Researcher: A leucine on one strand of the target lies at the heart of this site, with the binder's hydrophobic side chains gathered around it. The target is GTP-binding protein Era from Rhodobacterales, possibly a single domain, and the binder is a nanobody.

Target sequence: MSRLTASFWVSAYIARLRLADIPAFVVSHGDDTAGAVLVKQATLDGQATLFHRSFDLATGDRTWAVLAQGAERDVDAAIARQRGFDPDLWVIEVEDRAGRHLLDEDGLA

Starting binder: QLQLVESGGGLVQAGGSMRLSCAASRNIEYYSQGWHRQAPGKQRELVAKILLLSPSYADSVKGRFTISRDNTKNTVYLQMNSLKVEDTAVYYCAAVEIGRARLYWGQGTQVTVSS

The two are predicted to dock like this:
Amino acid sequence: MSRLTASFWVSAYIARLRLADIPAFVVSHGDDTAGAVLVKQATLDGQATLFHRSFDLATGDRTWAVLAQGAERDVDAAIARQRGFDPDLWVIEVEDRAGRHLLDEDGLA
Amino acid sequence: QLQLVESGGGLVQAGGSMRLSCAASRNIEYYSQGWHRQAPGKQRELVAKILLLSPSYADSVKGRFTISRDNTKNTVYLQMNSLKVEDTAVYYCAAVEIGRARLYWGQGTQVTVSS
């Protein structure tokens, strides 16, 4: 994270998803250098899960953790609230019926 | 820098109830909060956390513990019911700054459940 700007990380993430045939797009463009990133995974059944970077206490490593989960309408409202607190925030939407988001793959934390 | 101060711990008999509080020095809406615990000789484990829409619980406490928060008081609570001896641990309040992976801990409060 500190080694890549936010914009480079987002571009690399979306490229990775495209290679896996997972639709993804930027819902909200944040600060290019240091904007925080939220990832919304929509399963296309009216449900979504929102991820943010956190820590795995067992390993001490950065990891993607669930920040919100439920009806997509409610997740979208939660995103809007967080954008109000942090206008530099990136929001990436990932759409996959099986719930793939690839955030657990190497190099994406 | 966010400061977290736990209170409410102590000695309680099995089957009893206890409420822990965690007062935050800044607006808690910028953070995701949780409670962790560490029993002697064991690793610290997640007990409960507040997600933006609903709480999440460890299986060992589900149905017995309830996490909540009061945004006007910048305080997070853990209501612990039907306490068991195996719930004995130091309980820590934790907060992660949303989107930033910055982790803050309180000092911990001892909970001792006697049979």

How do they meet?

Modeller: Every structure and binding effect here is inferred by computation, not observed. Numbering each chain sequentially, that leucine is target L67, touched by binder L51 and L52 in CDR2 and I98 in CDR3. CDR1 meets the target helix carrying R81 and F85, while CDR3 also follows the target strand from H52 to F55. Each candidate is compared with the template, the best design so far.

Researcher: In which direction do the binder substitutions E29->D, Y30->V and L52->I shift affinity?

Modeller: Downward; predicted affinity drops. In CDR1, D29 keeps the salt bridge to target R81 and adds a backbone hydrogen bond to Q82, while V30 still meets target F85. In CDR2, I52 loses target A78. Poorer packing against the helix may contribute, but no substitution is isolated.

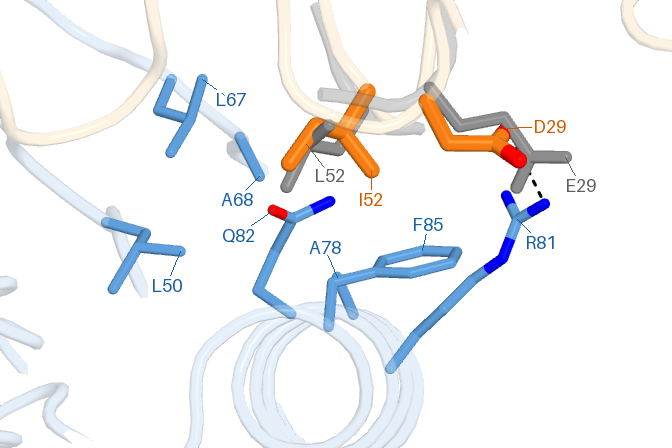
L52->I and E29->D near target L67, A78, R81 and F85, with old side chains gray, new ones orange and target residues blue. Only one of the repeated predictions is pictured each time, with dashes for its possible hydrogen bonds; the text goes by what most predictions agree on, which may be fewer bonds.

Researcher: Hypothetically, would E29->G, S32->V and L51->T make binding worse or better?

Modeller: Worse, as modelled. Glycine gives up the salt bridge to target R81, and T51 trades packing against target V66 for a hydrogen bond to the L67 backbone. Either loss could matter. CDR1 position 32 only grazes the target, before and after.

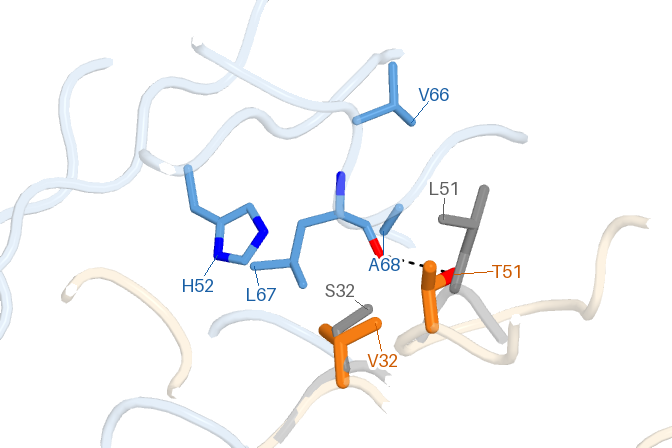
L51->T and S32->V beside target H52, V66 and L67.

Researcher: Relative to the template, would V96->D raise or lower binding?

Modeller: Raise it, the prediction says. This CDR3 valine rests against target S54, and aspartate adds a hydrogen bond there. A polar partner plausibly suits the serine, outweighing binder A101's lost contact with target F55. D96 enters the template.

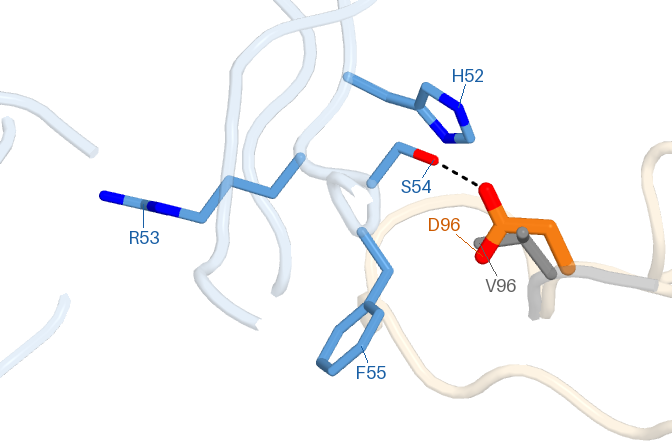
V96->D beside target H52, R53, S54 and F55.

Researcher: Would S32->V with L103->I tighten or loosen the grip?

Modeller: Tighten it, by computation, and both carry forward. V32 brushes target H52 as well as L67, while CDR3's I103 gives up leucine's faint touch on target F55 and L57. These marginal contacts don't explain the gain.

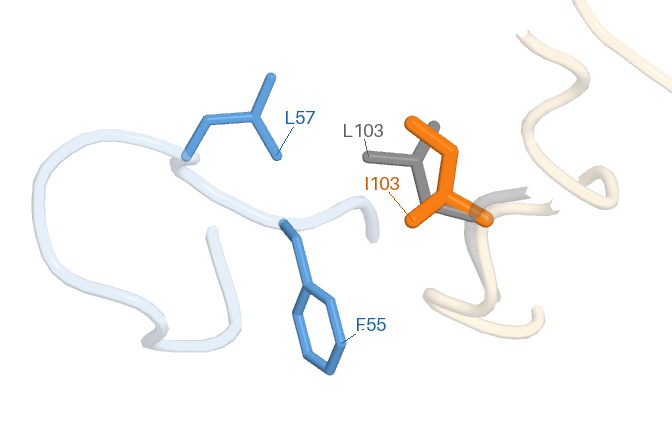
L103->I with target F55 and L57.

Researcher: In your opinion, do Y30->L, L53->I and D96->N push affinity up or down?

Modeller: Down, by prediction, so the template stays. Each position keeps its partners, but binder R100 loses its salt bridge to target D86, and binder A101 loses its backbone hydrogen bond and packing with target R53. CDR3 may be less well seated, though the responsible substitution is unclear.

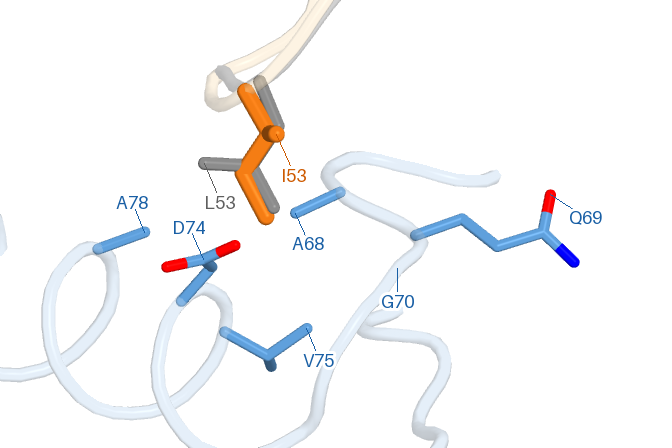
L53->I among target A68, D74 and V75.

Researcher: Predict which way E29->I with R100->W shifts affinity.

Modeller: Sharply downward in the model, with no reliable binding arrangement. In the template, E29 pairs with target R81, and CDR3's R100 with target D86. Replacing both polar anchors with hydrophobic side chains may unsettle the two loops.

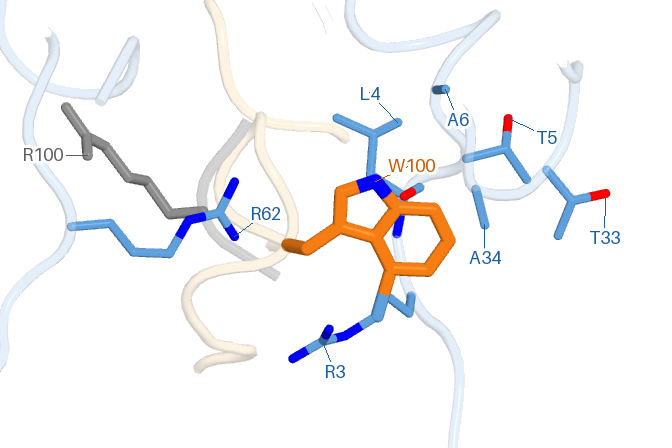
R100->W near target R3, A34 and R62, with the old binder laid onto the new pose.

Researcher: Would I98->T make this a worse or better binder?

Modeller: Worse, by prediction. Threonine still touches target L67 and adds a hydrogen bond to Q82, while binder I103 picks up target F55. Apparently these additions don't repay the loss of hydrophobic bulk beside the target leucine.

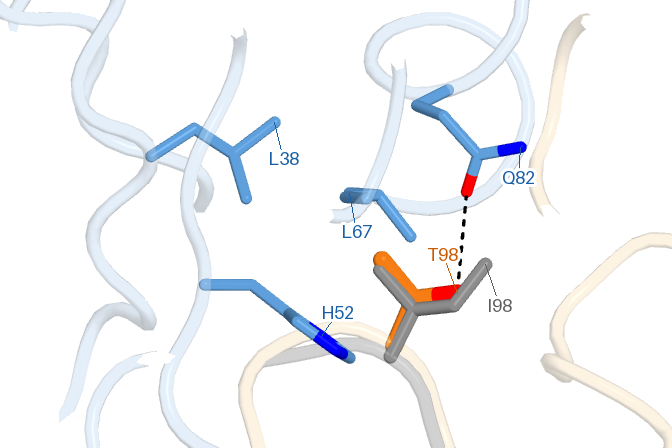
I98->T among target L38, H52, L67 and Q82.

Researcher: Would you expect L52->Y, D96->S and A101->F to raise or lower binding?

Modeller: Predicted binding falls steeply, and this candidate cannot be placed with confidence. In the template, L52 and A101 form backbone hydrogen bonds with target L67 and R53, respectively. Aromatic rings might crowd those close approaches, and serine may not replace aspartate's bond to target S54.

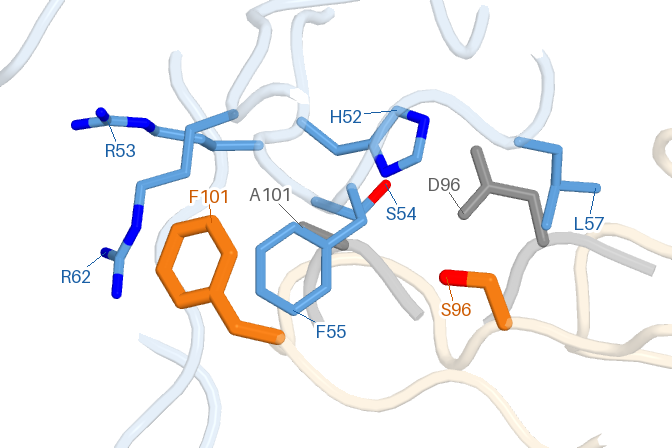
A101->F and D96->S near target R53, S54, F55 and R62.

Researcher: Does I103->V tighten or loosen the hold?

Modeller: Neither; predicted binding is about the same, so I103 stays. Valine settles against target F55 where isoleucine has no lasting contact, and binder framework R44 reaches target L57. Extra contacts need not bring a benefit.

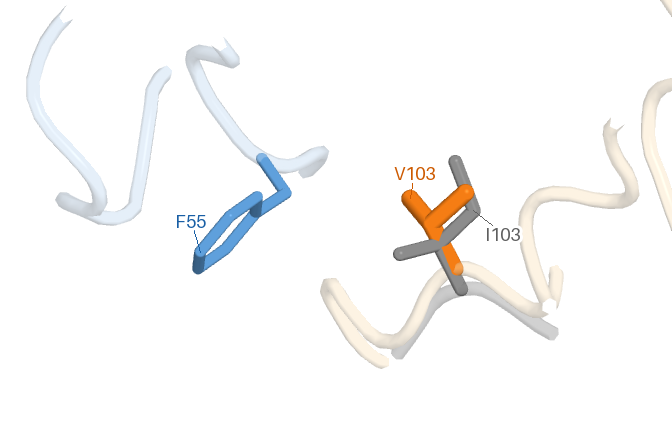
I103->V beside target F55.

Researcher: I'd welcome your view on whether V32->Y pushes affinity up or down.

Modeller: Far down, as modelled. Valine only skims target H52 and L67, whereas tyrosine presses against both and hydrogen-bonds to H52. The contacts alone don't explain the drop; perhaps fitting a large ring here strains the surrounding interface.

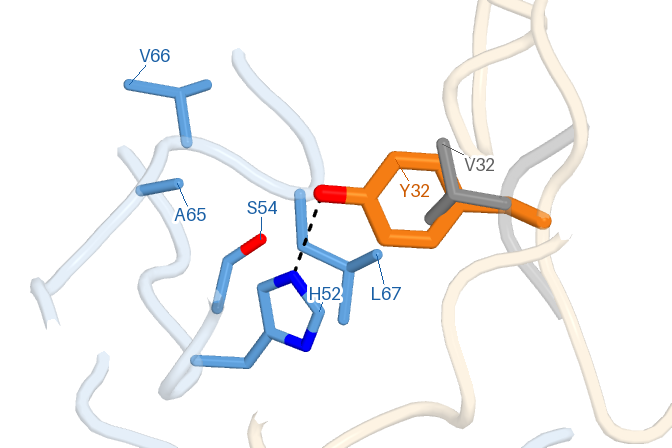
V32->Y near target H52, S54 and L67.

Researcher: Which way do L51->M, E97->I and G99->N shift affinity?

Modeller: Steeply downward, by computation. M51 keeps target V66 and L67, and CDR3 position 97 still only grazes target H52. N99 newly touches target A36, while binder R100 loses both A36 and its bond to the target A34 backbone. Asparagine may be displacing its neighbour where glycine leaves room. Binder L52 also loses target A78, so the cause could be shared.

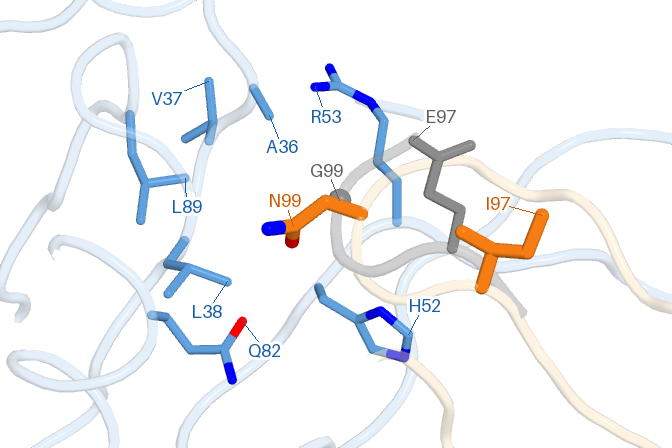
G99->N and E97->I near target A36, L38, H52 and R53.

Researcher: Would R100->Y make binding worse or better?

Modeller: Neither, in the prediction, and the template keeps arginine. Tyrosine still lies against target A36, bonds to the backbone of A36 instead of A34, and replaces the salt bridge to target D86 with a hydrogen bond. The charge seems dispensable when comparable polar contacts remain.

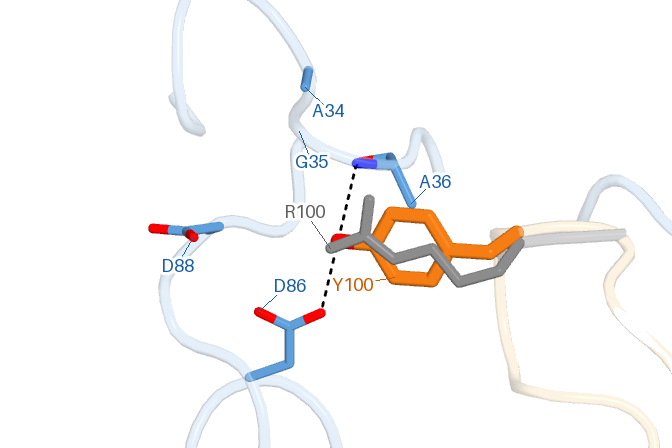
R100->Y beside target A34, A36 and D86.

Researcher: Against the template, would E29->Q, L51->W and R100->Y raise or lower binding?

Modeller: Lower it greatly, the model says. W51 spreads toward target L50, A78 and Q82, while binder L52 loses its backbone hydrogen bond and packing with target L67. Neither Q29 nor Y100 holds a lasting contact. Since R100->Y alone is tolerated, the bulky tryptophan or the lost charge at 29 may be shifting the binder.

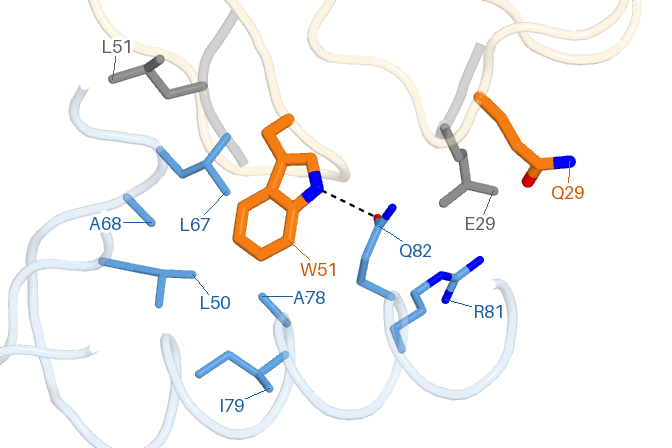
L51->W and E29->Q near target L50, L67, A78, R81 and Q82.

Researcher: Would L52->V with L53->V tighten or loosen the grip?

Modeller: Loosen it severely, by prediction. The backbone bond to target L67 survives, but V52 loses target Q82 and V53 loses target V75. Valine is shorter than leucine, so CDR2 probably no longer fills the space against the helix.

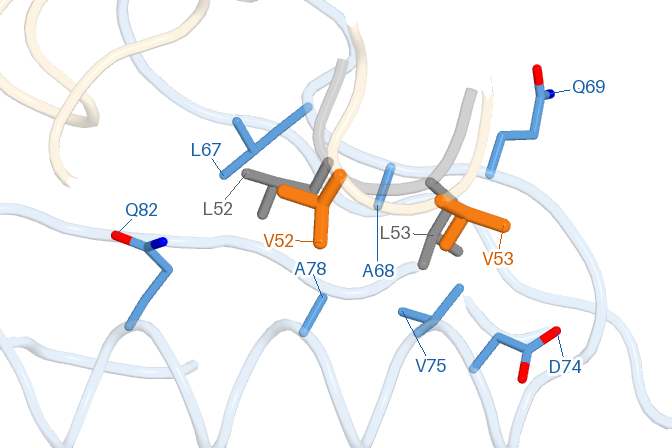
L52->V and L53->V among target L67, V75, A78 and Q82.

Researcher: Do you think Y30->L, Q33->M and S56->D push affinity up or down?

Modeller: Up, as computed, and all three join the template. L30 meets target F85 just as tyrosine does. Position 33 in CDR1 and position 56 in CDR2 make no persistent target contact in either form. The contacts leave the gain unexplained, and no single substitution can take the credit.

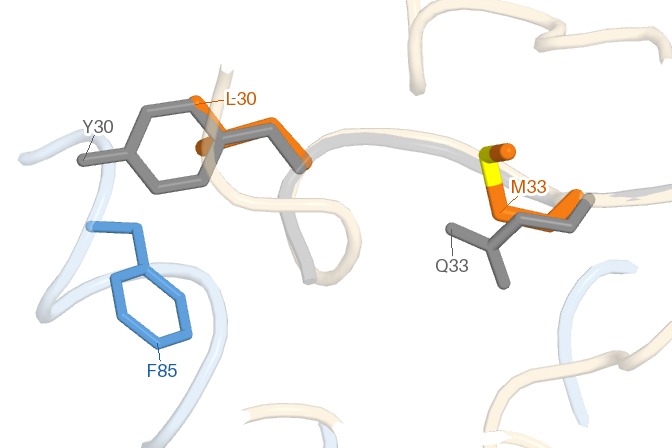
Y30->L and Q33->M with target F85.

Researcher: Predict the direction in which E29->L, L52->F and G99->V shift affinity.

Modeller: Far downward in the prediction, with no trustworthy placement. Leucine cannot keep the salt bridge to target R81. Phenylalanine and valine add bulk where the binder backbone bonds to target L67 and H52, respectively. Any of these could disrupt the fit.

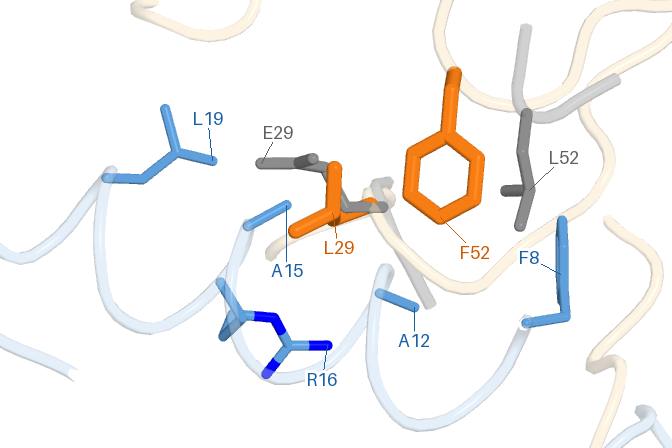
L52->F and E29->L near target F8, A12, R16 and L19, with the old binder laid onto the new pose.

Researcher: Hypothetically, would I98->Y with A101->W make binding worse or better?

Modeller: Much worse, as modelled, and the candidate's position is uncertain. In the template, I98 rests on target L67, and A101 tucks against target R53, S54 and R62. Two large rings may not fit along that stretch of CDR3.

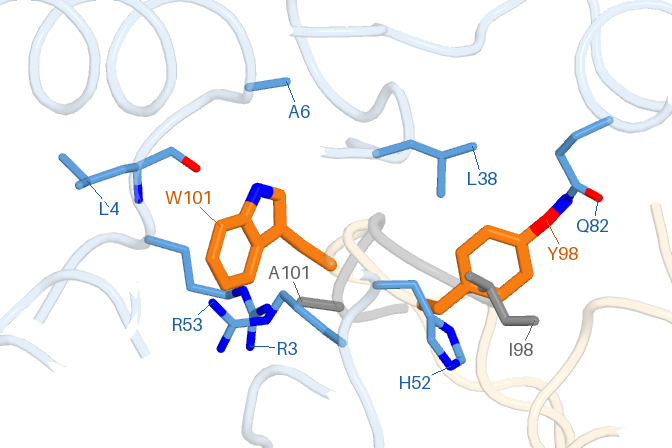
I98->Y and A101->W near target L38, H52, R53 and Q82, with the old binder laid onto the new pose.

Researcher: Would L51->D with R100->L be expected to raise or lower binding?

Modeller: Lower it, by computation. D51 loses target V66 and sets a charge beside hydrophobic L67. L100 merely brushes target A36 and R53, with no bonds to A34 or D86. Both plausibly mismatch their surroundings, though their effects can't be separated.

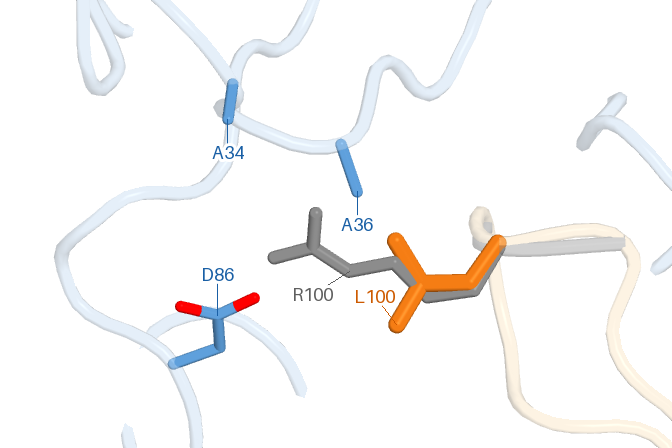
R100->L beside target A34, A36 and D86.

Researcher: Would D96->L with A101->R tighten or loosen the hold?

Modeller: The predicted hold loosens greatly, and no dependable complex emerges. Leucine's side chain cannot hydrogen-bond to target S54, and arginine would bring bulk and positive charge near target R53 and R62. Either could be responsible.

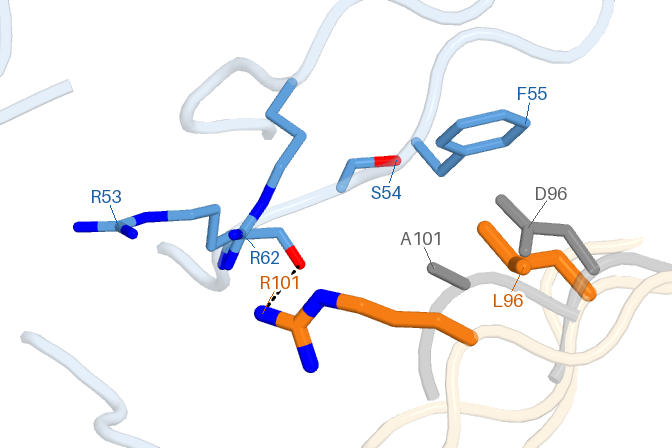
A101->R and D96->L near target R53, S54 and R62, with the old binder laid onto the new pose.

Researcher: Which candidate is best overall?

Modeller: The template carrying Y30->L, S32->V, Q33->M, S56->D, V96->D and L103->I. It ranks far above the start in predicted binding, and its interface is modelled with confidence.

Final binder: QLQLVESGGGLVQAGGSMRLSCAASRNIELYVMGWHRQAPGKQRELVAKILLLSPDYADSVKGRFTISRDNTKNTVYLQMNSLKVEDTAVYYCAADEIGRARIYWGQGTQVTVSS

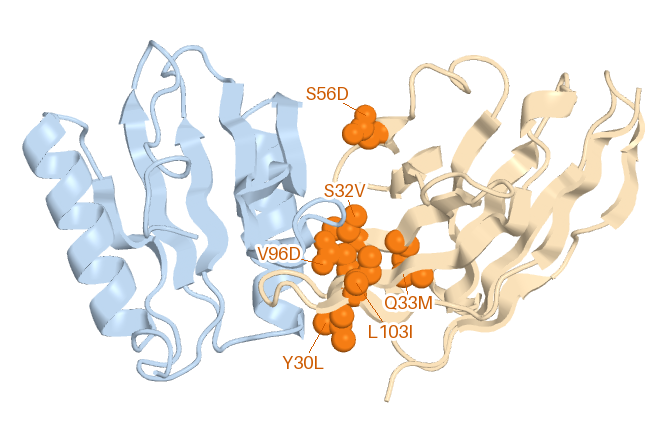
The whole final complex, with the target pale blue, the binder pale orange and side chains that differ from the start as orange spheres.

Researcher: What does this target want from a binder?

Modeller: The predictions favor a hydrophobic centre of moderate size: binder leucines 51 to 53, plus I98, covering target L67 and the neighbouring helix. Around it they favor polar anchors, with E29 facing target R81, D96 facing target S54, and arginine or tyrosine at 100 reaching target D86. Leucine at 30 suffices against target F85, and small G99 and A101 appear to let the CDR3 backbone bond to target H52 and R53.

They disfavor tyrosine at 32, threonine at 98, and shortening both 52 and 53 to valine. Candidates that remove the charge at 29, make 51 polar, or add bulk at 51, 52, 99 or 101 also fare poorly, though those warnings rest on combined substitutions.